# Side-chain swaps in a minibinder against a zinc-ribbon domain-containing protein

The target is a zinc-ribbon domain-containing protein from Oscillospiraceae, and the sequence used may be a single domain of it.

Target sequence: MSILDDVMVNAKAAIDDFGKKATDIADSSVLAISANNIKNEIEKKYTELGRIYYNEVKSGSLDLDDLEDLTGEIDILMEQLHAVQAKRASMRNRKICPKCKNAVPKDSSFCNKCGASLEEESED

Starting minibinder, 89 residues: SIRNAIIQTKQNEIFKLLALYKIRHTMAEAKAAKMFKILKDIEDGDDDDIEEKKAKLKALNAEVQRLLKEILDYLEENEKLVEEIEALQ

A model of the two together, with the target as the first chain:
């Protein structure tokens, strides 16, 4: 009978371990989708900037102040994007390269995409 | 665009894999609960059909191990899809 108890304990431990992993992966996957949606919003704002610029040039009435609201909106979206990417990287045991914004393994000394040094770690 | 359609397809697959994972995890918990009940009955002195009960415990454990393997496969595929979306941006 104790052999059957050991099987039960092992099955419960495995189920509990995967439950925690699944929560982390689900949250990370949702953040990745959110980041993509923010990127798409930024692209739409870029397109709108281009449309306004073109129309004002063609009408001889170019005024860069007309673009100011859109550039402010893009700045806010950029900050939101960077925050979502950083949170997702933290959940995956990764960090964000400060130069190219690529997610790299947390213990990396160099960014594997752009080569920037990442050695500003704590004494821990 | 074609690139955006590919990304949307991969996002939809991520949600499907998360749902499949959740279903499998719930099934594994249910099978483990059945194993616990059978084991408890044996420990409380219900020795009727003991070999049938042992065979059922072994079969339930095999089902749990299979479900956990499927869960791992879903999690790995989910991570691949996320990486593919990031590469397309």
């Amino acid at each position: 009978m104790s052999i059957l108890d050991d099987v039960m304990v092992n099955a419960k431990a495995a189920i509990d371990d995967f439950g925690k992993k699944a929560t982390d992966i689900a949250d990370s996957s949702v953040l990745a989708i959110s980041a993509n949606n923010i990127k798409n919003e930024i692209e739409k704002k870029y397109t709108e900037l281009g449309r306004i610029y073109y129309n004002e040039v063609k009408s001889g009435s170019l005024d860069l102040d007309d673009l100011e609201d859109l550039t402010g909106e893009i700045d806010i979206l950029m900050e939101q994007l960077h925050a979502v990417q950083a949170k997702r990287a933290s959940m995956r045991n990764r960090k964000i390269c400060p130069k190219c914004k690529n997610a790299v393994p947390k213990d990396s000394s160099f960014c594997n995409k752009c080569g920037a040094s990442l050695e500003e770690e704590s004494e821990d | 665009s074609i690139r955006n359609a590919i990304i949307q397809t991969k996002q939809n697959e991520i949600f499907k894999l998360l749902a499949l994972y959740k279903i499998r995890h719930t099934m594994a918990e249910a099978k483990a609960a059945k194993m616990f009940k059978i084991l408890k009955d044996i420990e409380d002195g219900d020795d009727d059909d003991i070999e049938e009960k042992k065979a059922k415990l072994k079969a339930l454990n095999a089902e749990v191990q299979r479900l956990l393997k499927e869960i791992l496969d879903y999690l790995e595929e989910n991570e691949k899809l996320v990486e593919e979306i990031e590469a397309l941006q």

The site is a long, largely helical surface near the target's N-terminus. It runs from nonpolar L4, V7 and M8, through I15, F18 and A22, to I33 and its polar neighbours S29 and N36. Binder helix 1 follows this surface from I33 toward the target's N-terminus, and helix 2 runs back the other way.

All structures and binding outcomes here are computed, and none has been checked by experiment. Each mutant is built on the running best, initially the starting design, and compared with it. Swaps always name binder residues.

## The middle of the interface

A19S leaves predicted affinity about where it was. Neither alanine nor serine at this helix 1 position keeps a consistent contact with the target, so the added hydroxyl appears to have no partner there. The starting design remains the running best.

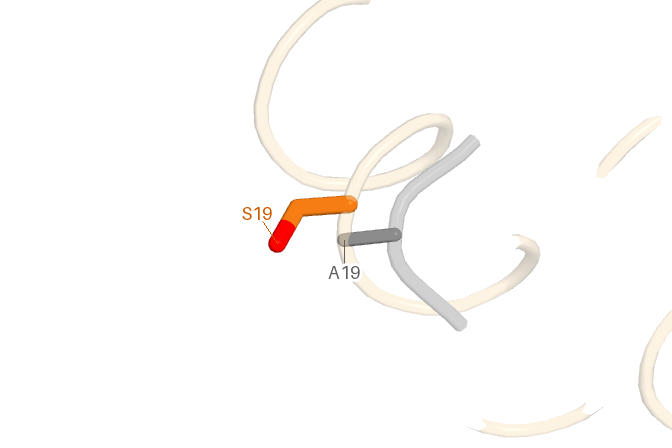
A19S, with the old side chain in gray and the new in orange; target residues, blue in close-ups, are here too distant to be drawn. Each close-up shows one of several predicted models, with close polar atoms joined by dashes; the description keeps to bonds found in a majority of the models.

With H25L, the modelled interaction is essentially unchanged. The helix 1 histidine rests against target I15 and G19 and hydrogen-bonds to the I15 backbone, whereas leucine keeps only G19. Elsewhere, binder Y21 gains target A26 and binder L57 loses target L4. The hydrogen bond seems dispensable, but the swap is not kept.

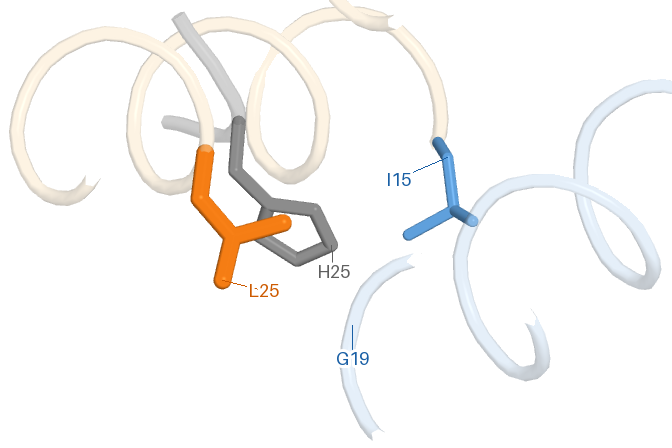
H25L beside target I15 and G19.

N78Y is predicted to diminish binding. The asparagine, on helix 2, hydrogen-bonds to target S29, while the tyrosine mutant cannot be placed reliably. A large ring may not fit where a short amide does, though that is only an inference. N78 stays.

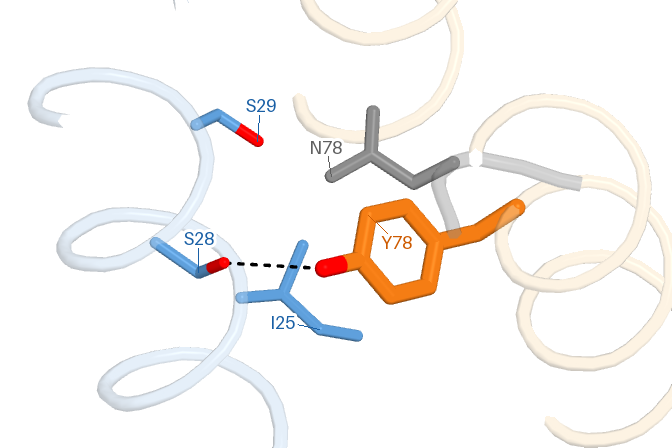
N78Y with target I25, S28 and S29.

For A32L, predicted affinity is higher. Alanine on helix 1 only grazes target M8 and I15, whereas leucine settles against K12 and I15. The longer side chain probably fills a gap, meeting the isoleucine and the hydrocarbon stem of the lysine. This mutant becomes the running best.

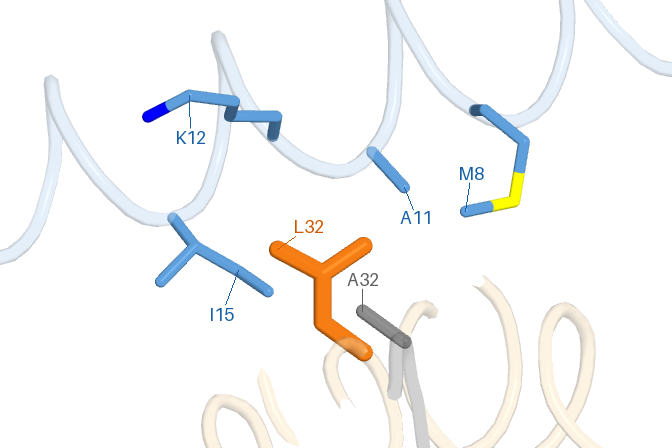
A32L among target M8, A11, K12 and I15.

The L68Q mutant is expected to be a far weaker binder. Leucine on helix 2 sits against target A14, I15 and F18, an entirely nonpolar patch. The mutant has no trustworthy bound arrangement, but a likely cost is burying an amide where no side chain can hydrogen-bond to it. L68 is retained.

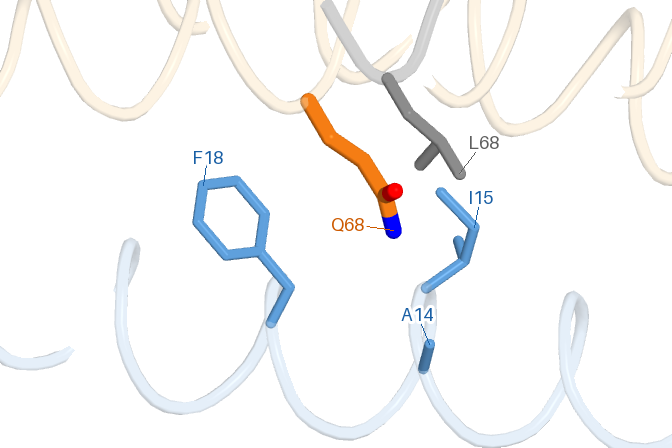
L68Q facing target A14, I15 and F18.

## The target's N-terminal stretch, from M1 to G19

L57F is predicted to boost binding. Leucine on helix 2 reaches only target L4, while phenylalanine covers L4, V7 and M8, and its broad ring plausibly suits that hydrophobic surface. Helix 1 also engages further: binder L32 adds target M8 and A11, and binder L39 adds target D5. The running best now carries A32L/L57F.

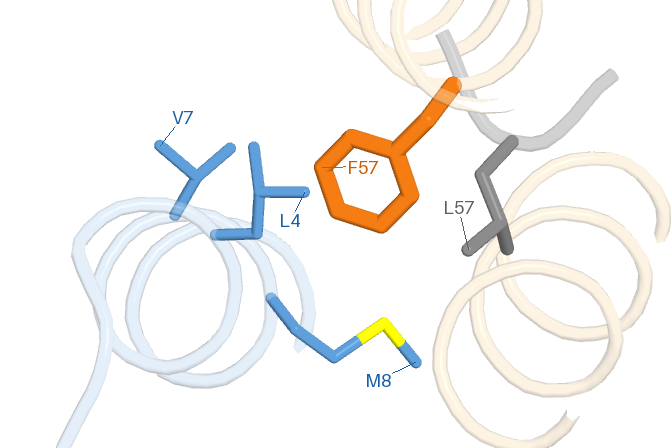
L57F with target L4, V7 and M8.

H25L, repeated on this new background, makes no appreciable difference to predicted affinity. Leucine again keeps target G19 while giving up the packing and backbone hydrogen bond with I15. This time binder N78 also loses touch with target I25. The histidine stays.

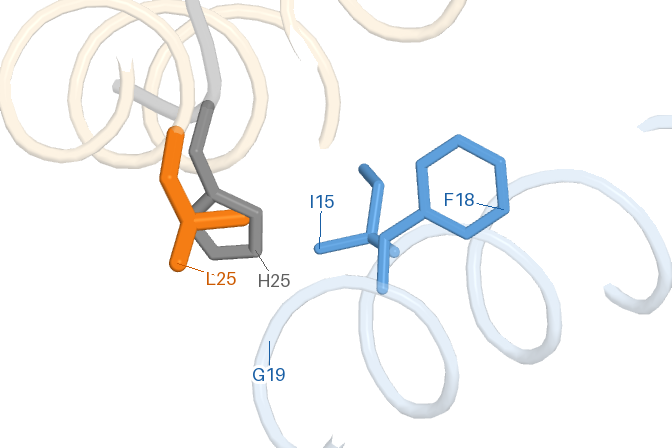
H25L near target I15, F18 and G19.

After E43N, the modelled interaction is about as strong as before. The helix 1 glutamate lies close to target D5, another negative charge, and the neutral asparagine merely brushes it. Removing a repulsion might be expected to help, but perhaps water already screens this pair. The swap is not carried forward.

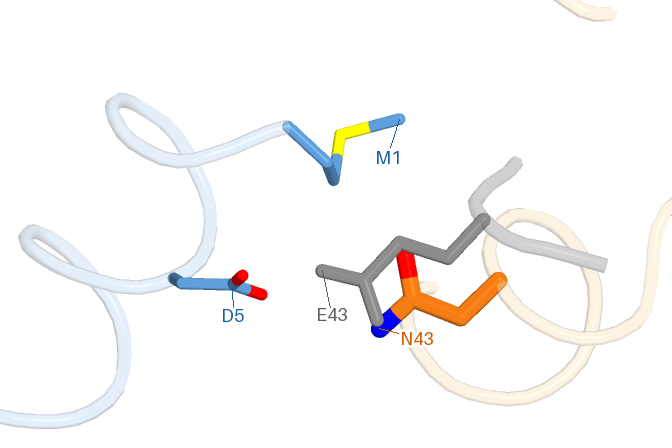
E43N alongside target M1 and D5.

Predicted affinity is lower with F57P. Proline keeps none of the ring's contacts with target L4, V7 and M8, and it may also distort helix 2. Other contacts shift: binder I14 trades target I33 for S29, binder L39 loses target D5, and binder V64 loses target I15. Binder E29 now meets target I15 and binder Y21 hydrogen-bonds to the backbone of target F18, apparently without making up the loss. F57 stays.

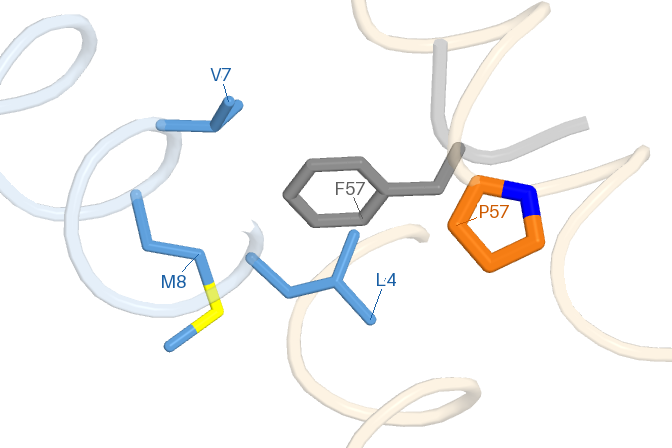
F57P opposite target L4, V7 and M8.

H25F is predicted neither to boost nor to diminish binding. Phenylalanine lies against target I15 and G19 as histidine does, but lacks the backbone hydrogen bond, and binder N78 loses target I25. Together with the leucine mutants, this suggests a tolerant position. The running best is unchanged.

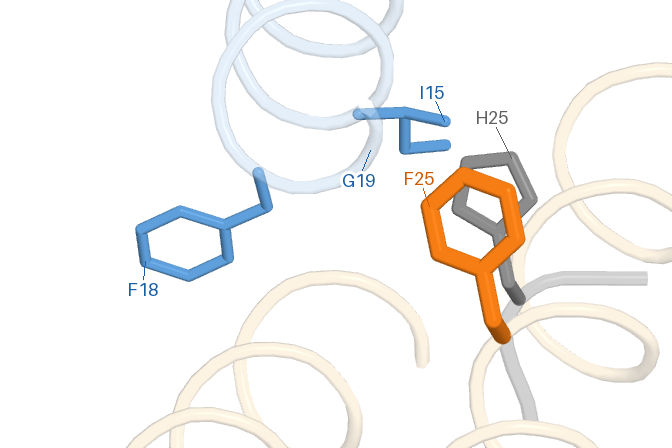
H25F next to target I15, F18 and G19.

With K54W, the modelled interaction gets much weaker. In the running best, this helix 2 lysine only skims target L4, so lost contacts do not explain so large a drop. The mutant's placement is too uncertain to show whether the bulky indole crowds the interface. K54 is kept.

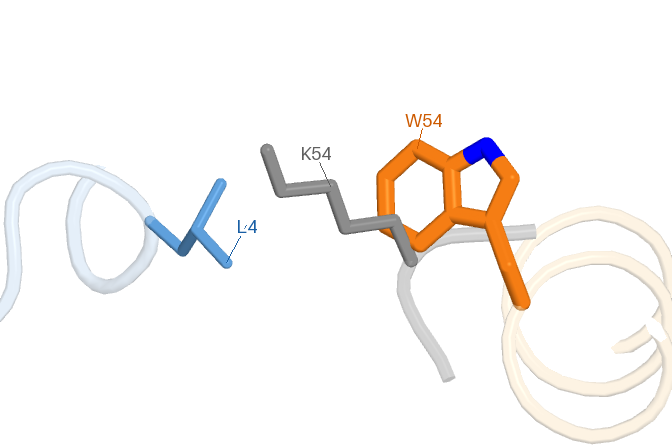
K54W beside target L4.

## The surface around target I33

Q11K is expected to make a stronger binder. Glutamine on helix 1 leans on target I33. Lysine preserves that contact, reaches target N36, and hydrogen-bonds to both N36 and N37, although binder Q89 stops packing against N36. Lysine likely fits because its hydrocarbon stem can cover the isoleucine while its amine donates hydrogen bonds to the asparagines. Q11K joins the running best.

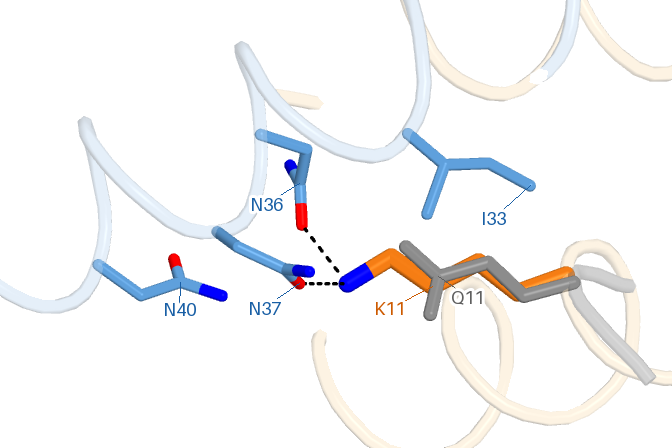
Q11K with target I33, N36, N37 and N40.

Predicted affinity is higher for the double swap F15Y/L18I. Both helix 1 positions keep their partners, with 15 on target I33 and 18 on target A26. The gain appears on helix 2, where binder L72 now meets target F18. A small adjustment in packing could be responsible, but the local contacts do not explain the result, and neither swap can be credited alone. Both are carried forward.

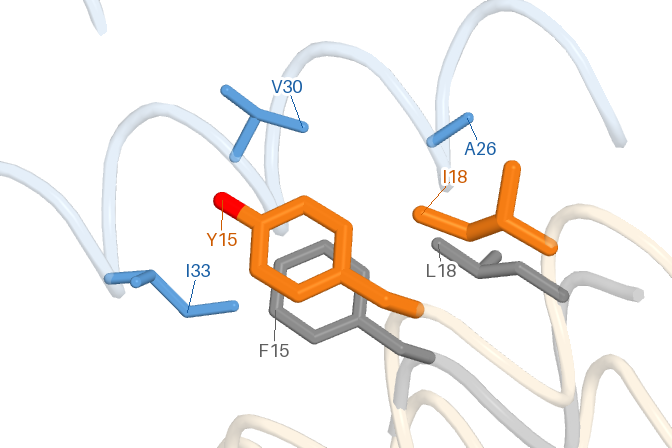
F15Y/L18I with target A26, V30 and I33.

## Along binder helix 2

L72Q yields about the same predicted affinity. Glutamine maintains the contact with target F18 and adds a hydrogen bond to target K21. Unlike position 68, this spot offers the amide a polar partner, which may offset the loss of hydrophobic surface. The running best keeps L72.

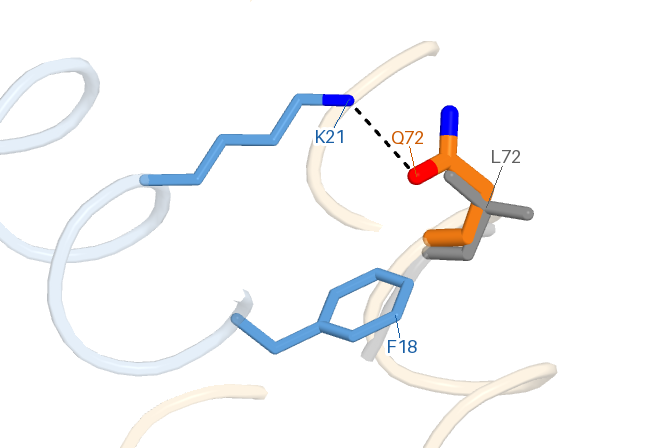
L72Q near target F18 and K21.

The modelled interaction holds steady with K54T. Threonine sits against target L4, which lysine only grazes, but the closer contact brings no clear benefit. Given the tryptophan result, the position seems to accept a small or flexible side chain more readily than a large, rigid one. Lysine remains.

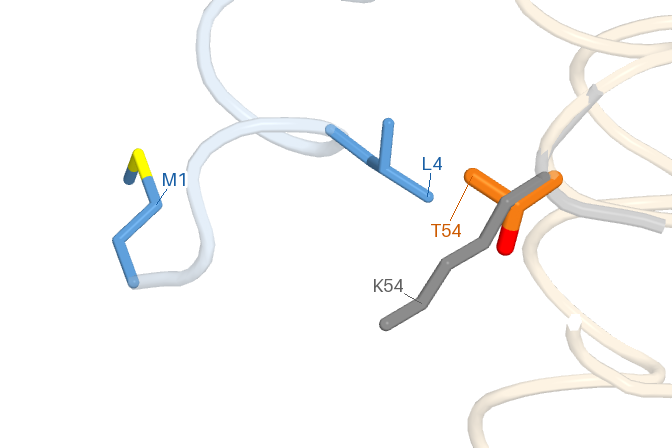
K54T with target M1 and L4.

The N61S mutant is expected to bind about as well as the running best. Asparagine rests on target V7, and the shorter serine scarcely reaches it. This contact between a polar side chain and a valine probably contributes little. The swap is not adopted.

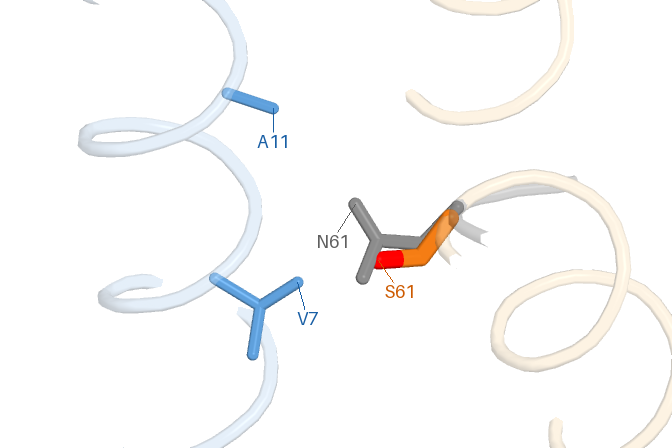
N61S beside target V7 and A11.

## The whole interface

The overall best design is Q11K/F15Y/L18I/A32L/L57F. Its predicted affinity is far higher than that of the starting design, and its interface is modelled with confidence.

Final sequence: SIRNAIIQTKKNEIYKLIALYKIRHTMAEAKLAKMFKILKDIEDGDDDDIEEKKAKFKALNAEVQRLLKEILDYLEENEKLVEEIEALQ

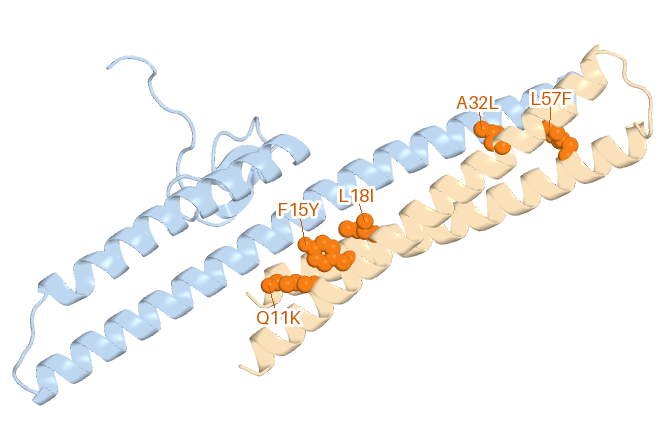
The final complex, with the target in pale blue, the binder in pale orange and the side chains that differ from the start as orange spheres.

The predictions favor a binder that covers the target's nonpolar stripe with well-fitted hydrophobic side chains. That means phenylalanine at binder position 57 over target L4, V7 and M8, leucine at 32 against target M8, A11, K12 and I15, and leucine at 68 on target A14, I15 and F18. Where the site turns polar, they favor hydrogen-bonding residues of suitable length: binder K11 for target N36 and N37, and binder N78 for target S29. Binder Y15 and I18 are favored as a pair, against target I33 and A26.

The swaps tried at binder positions 19, 25, 43, 61 and 72 change predicted binding little, so an extra hydrogen bond or the removal of a like charge is not automatically a gain. The predictions argue against a polar side chain such as glutamine at 68, proline at 57, and bulky aromatics such as tryptophan at 54 or tyrosine at 78.